Designing an antibody Fv against the archaeal UPF0235 protein DRN28_04125

The surface that the binder covers on the archaeal UPF0235 protein DRN28_04125 takes in several strands, one side of a helix and neighbouring loops. It is rich in charged side chains, and one loop displays a proline, a tryptophan and an arginine in a row.

Target sequence: MGRVEVVVKPSGKRSAVTGYDPWRGAFRVEVRAPPVKGRANSEVEEILAELLLVRRASVRVVGGATSRHKVVEVEGLSDEEISSRLKRACGEY

Starting Fv: VH: DVKLQESGGGLVQPGGSLKLSCAASGFTVSDYNMSWVRQTPEKRLEWVAYITRILNETYYPDTVKGRFTISRDNAKNTLYLQMNSLKEDTAMYYCARLPSVLHGQPVSEVWGAGTTVTVSS VL: DIQMTQSPSSLSASLGGKVTITCKASQDIDDSLAWYQHKPGKGPRLLIHYADDLDPGIPSRFSGSGSGRDYSFSISNLEPEDIATYYCLQYRKGVTFGGGTKLEIK

In silico complex, binder last:
Amino acid sequence: MGRVEVVVKPSGKRSAVTGYDPWRGAFRVEVRAPPVKGRANSEVEEILAELLLVRRASVRVVGGATSRHKVVEVEGLSDEEISSRLKRACGEY
Amino acid sequence: DVKLQESGGGLVQPGGSLKLSCAASGFTVSDYNMSWVRQTPEKRLEWVAYITRILNETYYPDTVKGRFTISRDNAKNTLYLQMNSLKEDTAMYYCARLPSVLHGQPVSEVWGAGTTVTVSS
Amino acid sequence: DIQMTQSPSSLSASLGGKVTITCKASQDIDDSLAWYQHKPGKGPRLLIHYADDLDPGIPSRFSGSGSGRDYSFSISNLEPEDIATYYCLQYRKGVTFGGGTKLEIK
């Protein structure tokens, strides 16, 4: 069970991981969903499941539900595996 | 109580070297992204290095790249900054623990009070 | 490198008043901006990150706003403890601080 920090830009024009901010220790995630009633959180979970090649049910926002800066938990991957895969997916090695 | 304490500053000649230490208490230094930041005599703040918790990746601005090396010693719970080929590097040097939310509760930034490096012939 | 232009370089204001400080980035930084307070003899203190998110424990009289290249920071109901130098910081690409604003309270 691994964890990753993300910072979310809601109401955007795309659904993607767009980079990594080492100063904040978080991946930037743009979502189309508005910042209401967990819709942005659900889209983050979907994006990460797709990029990490895991089941949607394996990905869950576990902290920062009402905050731009969130914690996401992923079953079956370590912190290192999550970070490496996301950096590769957004071109950050 | 969470605390960072820098040491190792001093007077050094141009072209010389110093190694700064940042002793951490109240938390494990390898669990966080860590950074060094300096304040010049002109009161400008400049980032000089950071090291990530995951994979120990290191990053530097062009002004110090190749001359400075950030590292940490987990057994001593200490962050380091090795500074070589010193030149326009006179400043107060601060170490910082960057924020994290990885284990539920938000963890704020923590900074030391700094150590002074003077490069003078 | 991304340049940060911070204005003004100094301010003098009365207790209970309000001040506003600005930072302009040389390119779009997508809200990757923080505001720091720095007092002599201490390390910097994070106040605001991601342009408008108050760090935990920071009073709501501190606020931030802006987007793209243009960002603002305000302190309302000024207190004596607010005497400090304030810096913006961009972290979109590398890390760059603004030049600082020294606040005095008369």

Binder residues are marked HC (heavy chain) or LC (light chain) and numbered sequentially along each chain; unmarked residues belong to the target. All structures and effects on binding described here came from computation, with no experiment behind them. Each trial was made on the best design so far and compared with it.

1. HC Y50D, in CDR-H2, gave a predicted gain. The tyrosine had rested against Pro22, whereas the aspartate only grazed Pro22 and Trp23. HC Asn33 gained a hydrogen bond to Tyr20 and HC Glu57 settled against Lys87, although HC Ser35 drew back from Trp23. Since the aspartate did little itself, removing the ring may have let its neighbours fit better. The change was carried forward.

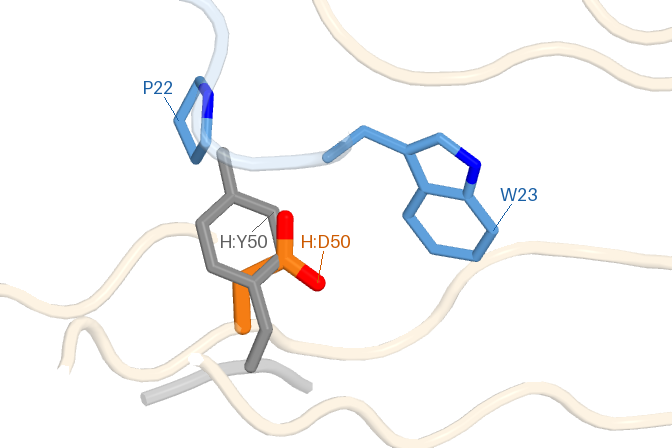
HC Y50D near Pro22 and Trp23, with the old side chain in gray, the new one in orange and target residues in blue. Only one of the repeated predictions is pictured each time, with dashes for its possible hydrogen bonds; some don't hold up in repeat predictions, and the text doesn't count them.

2. HC S35P, in CDR-H1, left predicted binding about the same. Proline lay against Trp23, which the serine had only brushed, and LC Asp30 gained a salt bridge and a backbone hydrogen bond with Arg28. These additions may have been offset by losses, including the HC Asn33 bond to Tyr20 and the HC Val37 contact with Trp23. Serine stayed.

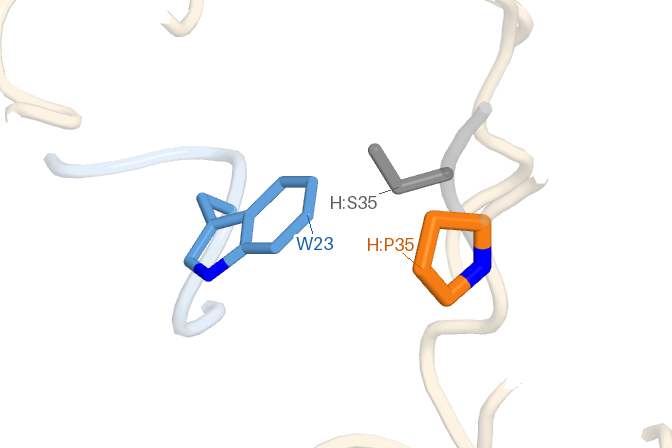
HC S35P beside Trp23.

3. HC G104W, in CDR-H3, underperformed in silico. Glycine had made no steady contact, and tryptophan reached Arg3 and Val62. However, HC Leu102 lost its side-chain contact with Arg3, LC Asp30 its close fit with Lys9, and LC His49 its hydrogen bond to Arg24. The large ring probably gained its place at the expense of existing interactions, and it was dropped.

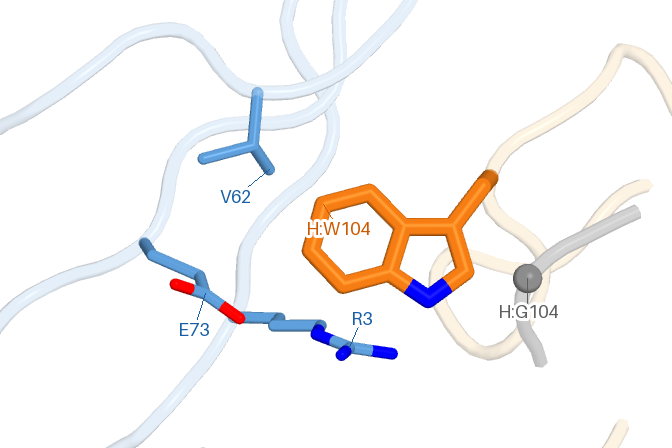
HC G104W with Arg3, Val62 and Glu73.

4. With LC D52Y, in CDR-L2, the computed outcome was essentially unchanged. A salt bridge to Arg68 gave way to a hydrogen bond and close contact with the same residue. Arginine can pair with either a carboxylate or an aromatic side chain, and here the two seemed interchangeable. The aspartate was retained.

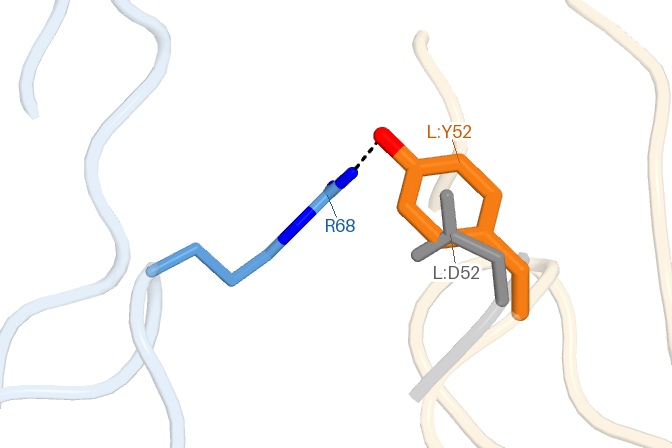
LC D52Y next to Arg68.

5. A predicted loss followed LC Y91K, in CDR-L3. The tyrosine had lain against Asp21, Trp23 and Arg24. Lysine still met the first two but put a positive charge near Arg24, which lost its salt bridge with HC Glu109 and its contact with HC Pro99. The LC Tyr36 hydrogen bond to Trp23 also went. Losing the broad ring likely loosened the hold on this loop, perhaps aggravated by repulsion, so tyrosine remained.

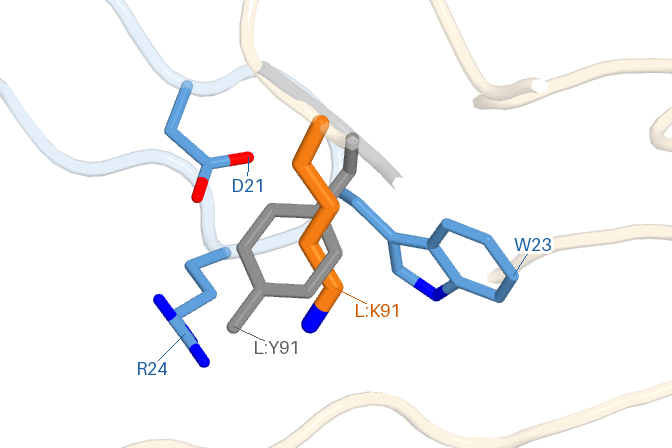
LC Y91K among Asp21, Trp23 and Arg24.

6. HC I54V, in CDR-H2, outperformed the best design so far in silico. Valine touched the same helix residues as isoleucine, Asp79, Glu80 and Ser83, and neighbouring HC Leu55 gained contact with Ser83. Trimming one carbon may have let the loop sit more snugly on the helix. Valine joined HC Y50D in the design.

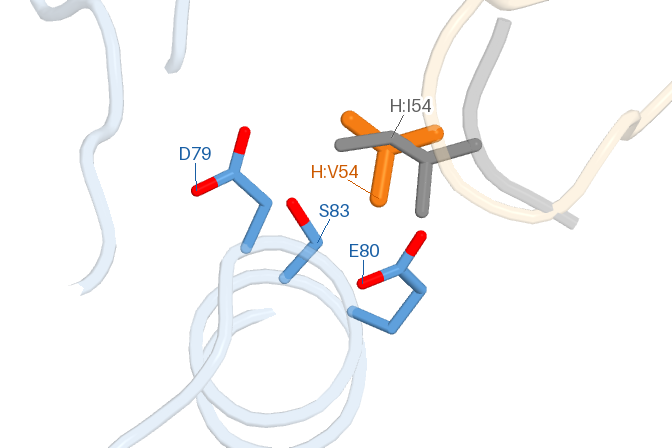
HC I54V against Asp79, Glu80 and Ser83.

7. HC S100N, in CDR-H3, produced a large predicted loss. Serine had hydrogen-bonded to Glu5, but asparagine scarcely reached it. HC Leu102 lost both its backbone hydrogen bond to Arg3 and its contact with Glu5, and LC Tyr50 lost its backbone bond with Arg68. New light-chain bonds to Arg28 did not compensate. The small hydroxyl probably helped align CDR-H3 with the target strand, and it was kept.

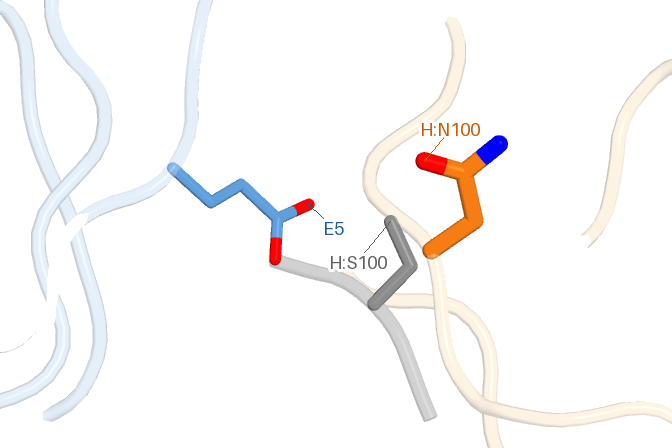
HC S100N beside Glu5.

8. HC R53K, in CDR-H2, underperformed in silico despite conserving the charge. Arginine had formed a salt bridge with Asp79 on the helix, while lysine paired with Glu5 on the strand. HC Val54 lost contact with Ser83, HC Leu55 with Ser84, and HC Val101 with Glu5. This suggests that the arginine's reach and forked tip held the loop to the helix, so it stayed.

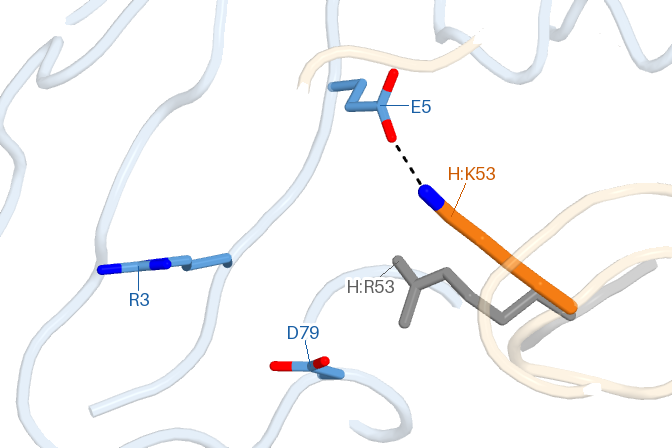
HC R53K with Arg3, Glu5 and Asp79.

9. For HC L102E, in CDR-H3, the result was a predicted loss. Leucine had leaned on Glu5 and made a backbone hydrogen bond to Arg3. Glutamate made no lasting contact, and HC Leu55 also slipped off Ser83. A carboxylate probably fitted the leucine's place poorly, especially beside acidic Glu5. The change was discarded.

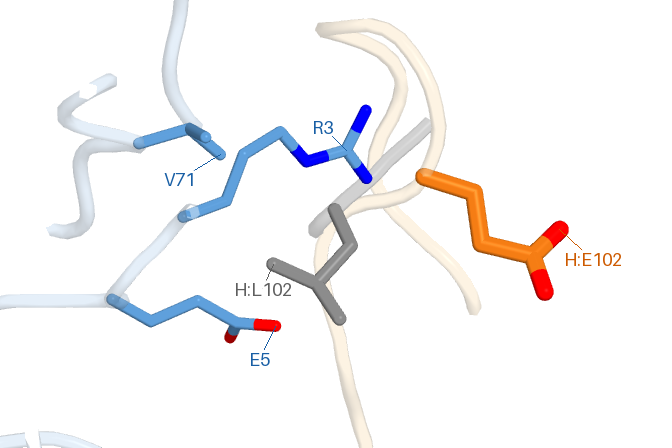
HC L102E near Arg3, Glu5 and Val71.

10. HC S35M, in CDR-H1, underperformed by a wide margin in silico. Methionine met Trp23, as serine did in this design, but HC Trp111 lost contact with that ring and LC Tyr50 lost a hydrogen bond to His69. HC Thr52 gained contact with Tyr20 and LC Asp31 a salt bridge with Arg68. Because compact proline had been tolerated, the long side chain likely crowded the pocket around Trp23. Serine was kept.

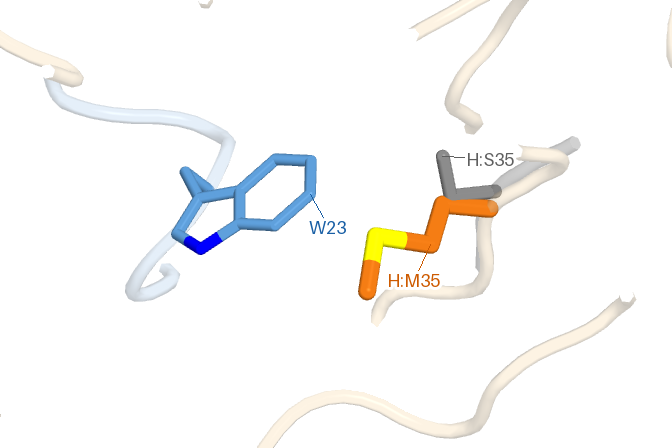
HC S35M against Trp23.

11. LC L89F, in CDR-L3, brought a predicted loss. Both side chains touched Trp23, but with phenylalanine present LC Tyr91 no longer did. HC Glu109 gained a hydrogen bond to Trp23, while the HC Ser100 bond to Glu5 and the LC Asp53 salt bridge with Arg68 disappeared. Extra bulk may have shifted the tryptophan and the interface around it, and leucine stayed.

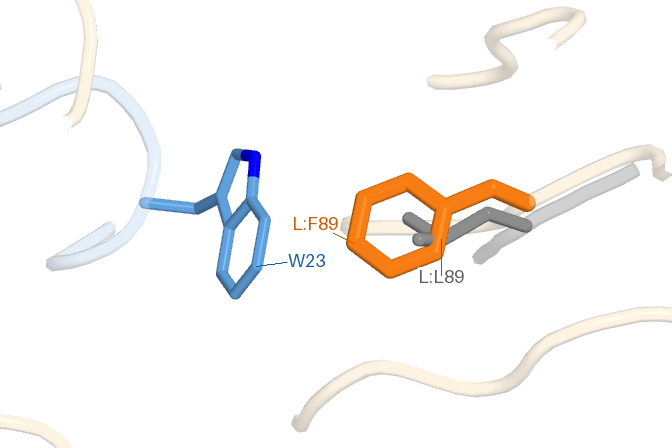
LC L89F beside Trp23.

12. HC L102F, in CDR-H3, underperformed the best design so far in silico. Phenylalanine preserved the backbone hydrogen bond to Arg3 but lay against Arg3 rather than Glu5, and LC Tyr50 lost its bond to His69. Both glutamate and phenylalanine had given up the Glu5 contact, suggesting that leucine's shape mattered as well as its nonpolar character. Leucine was retained.

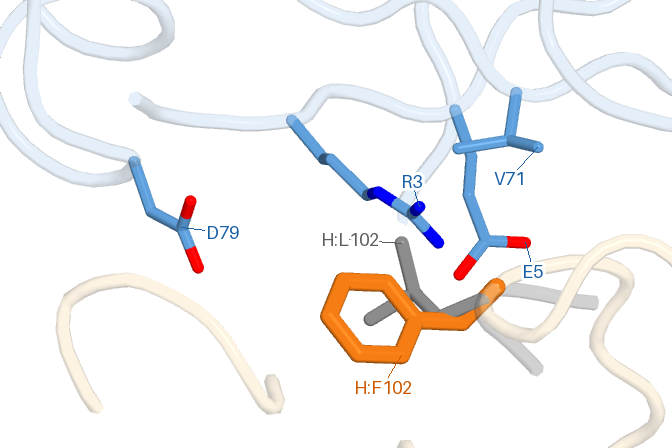
HC L102F with Arg3, Glu5, Val71 and Asp79.

13. LC Y91L, in CDR-L3, led to a predicted loss. Leucine maintained contact with Trp23 and Arg24 and added a backbone hydrogen bond with Arg28, but it missed Asp21. The salt bridges from HC Glu109 to Arg24 and LC Asp53 to Arg68 broke, and LC Arg92 came away from Arg28. As uncharged leucine also cost the Arg24 bridge, the missing tyrosine ring probably explained more than lysine's charge had. The change was not kept.

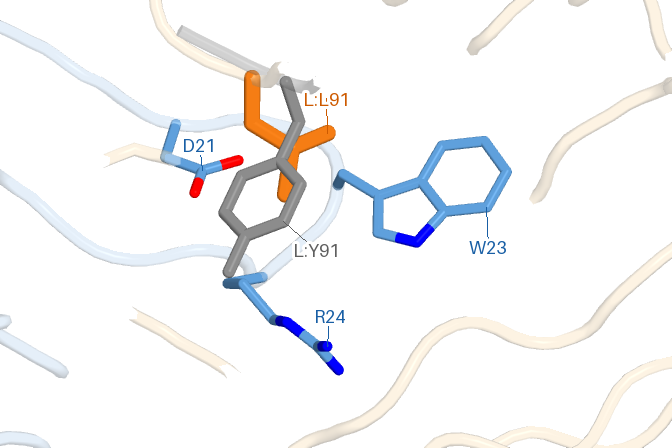
LC Y91L among Asp21, Trp23 and Arg24.

14. A predicted gain came from HC P99Y, in CDR-H3. Proline had touched Arg24 alone, whereas tyrosine spanned Arg24 and His69. LC Tyr50 also closed against His69, though HC Val101 left Val71. A flat ring suits the planar groups of arginine and histidine, and it probably helped by linking these two parts of the target. It was carried forward with HC Y50D+I54V.

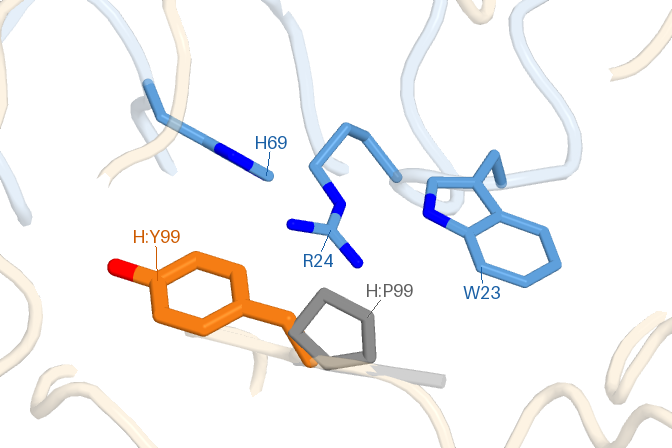
HC P99Y with Trp23, Arg24 and His69.

15. LC D53I, in CDR-L2, underperformed in silico. The aspartate's salt bridge to Arg68 vanished, and isoleucine only skimmed Ser67 and Arg68. LC Tyr50 lost its side-chain contact with Arg68 and its hydrogen bond to His69, and HC Asn33 its bond to Tyr20, despite some new contacts elsewhere. Unlike tyrosine at LC position 52, isoleucine offered the arginine no polar partner, which may explain the difference. Aspartate remained.

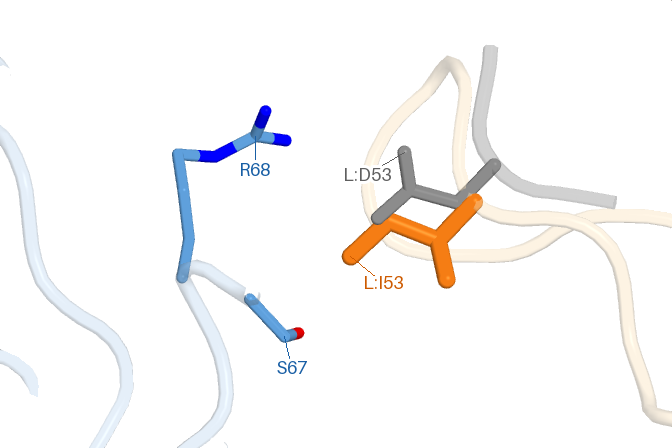
LC D53I near Ser67 and Arg68.

16. HC L55Y, in CDR-H2, was about neutral in silico. Leucine had touched Glu80 and Ser83, while tyrosine lay along Glu80 and hydrogen-bonded to its backbone. The new bond apparently balanced the lost Ser83 contact, and the design kept its leucine.

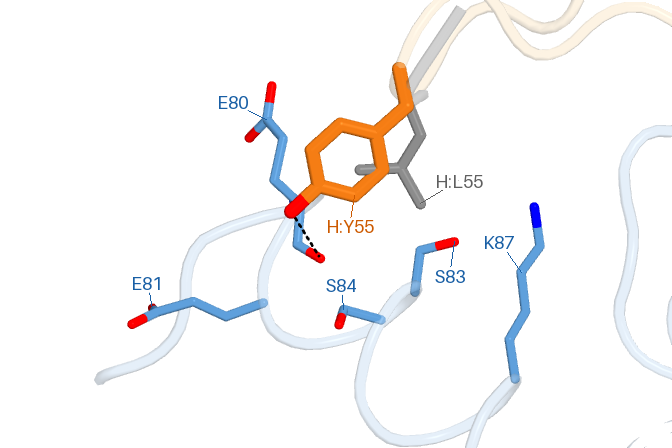
HC L55Y with Glu80, Glu81, Ser83, Ser84 and Lys87.

17. LC D30K, in CDR-L1, made no clear difference to predicted binding. Aspartate had nestled against Lys9 in a salt bridge, and lysine hardly touched that residue. Tolerance of a charge reversal suggests that this pair contributed little, as is common for salt bridges exposed to water. The change was not adopted.

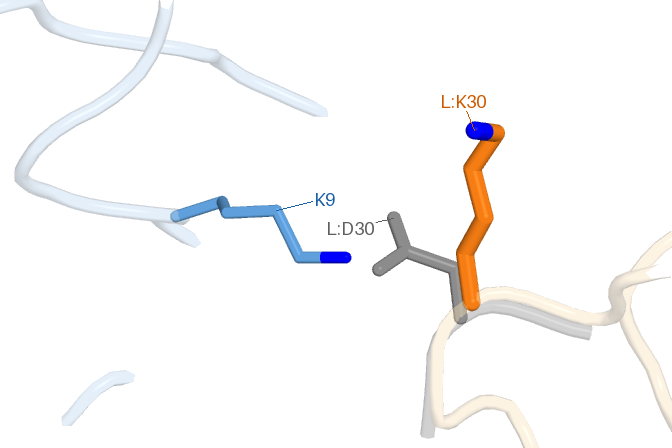
LC D30K near Lys9.

18. HC E109Y, in CDR-H3, caused a large predicted loss. Glutamate had formed a salt bridge with Arg24; tyrosine hydrogen-bonded to it and pressed against Trp23. Several nonpolar contacts appeared, but LC Tyr36 lost its hydrogen bond to Trp23 and LC Arg92 its backbone bond with Arg28. Arg24, enclosed by binder side chains, probably needed an opposite charge, and the ring may also have crowded Trp23. Glutamate stayed.

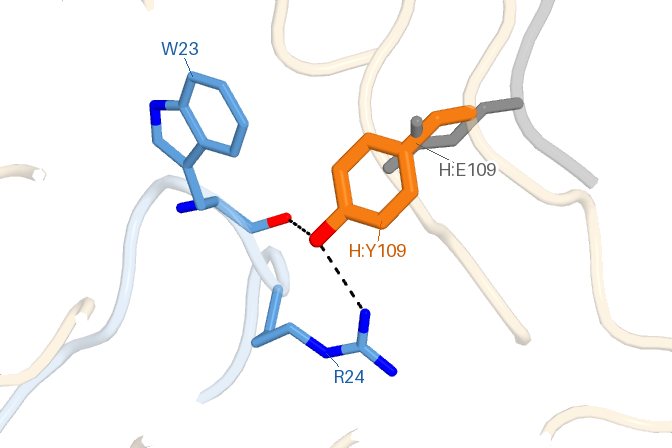
HC E109Y beside Trp23 and Arg24.

The best design overall carried HC Y50D+I54V+P99Y. It showed a large predicted gain over the starting Fv, and its interface was modelled with confidence.

Final Fv: VH: DVKLQESGGGLVQPGGSLKLSCAASGFTVSDYNMSWVRQTPEKRLEWVADITRVLNETYYPDTVKGRFTISRDNAKNTLYLQMNSLKEDTAMYYCARLYSVLHGQPVSEVWGAGTTVTVSS VL: DIQMTQSPSSLSASLGGKVTITCKASQDIDDSLAWYQHKPGKGPRLLIHYADDLDPGIPSRFSGSGSGRDYSFSISNLEPEDIATYYCLQYRKGVTFGGGTKLEIK

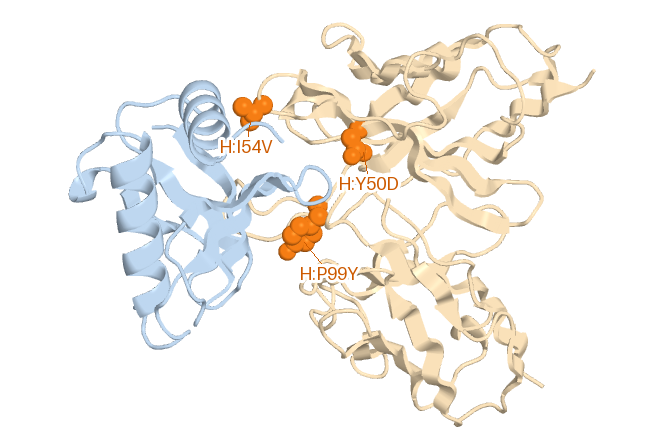
The whole final complex, with the target in pale blue, the binder in pale orange and side chains that differ from the start as orange spheres.

The predictions favored a binder built around Trp23 and Arg24. Trp23 was best served by a close-fitting pocket between the two chains, with compact HC Ser35, aliphatic LC Leu89 and aromatic LC Tyr91. Arg24 called for a negative charge at HC position 109 and tyrosines at LC 91 and HC 99, the latter also reaching His69. Near Pro22, aspartate was preferred to tyrosine at HC 50.

Along the strand bearing Arg3 and Glu5, the predictions favored serine at HC 100, leucine at HC 102 and glycine at HC 104. The helix was best met by arginine at HC 53 and valine at HC 54, and Arg68 by aspartate at LC 53. LC 30, LC 52 and HC 55 each tolerated the one alternative tried. The changes to avoid, by these predictions, were added bulk in the Trp23 pocket, disturbance of the CDR-H3 hydrogen bonds to the strand, and removal of the charged partners of Arg24 and Asp79 or of LC Asp53, even when new contacts appeared in exchange.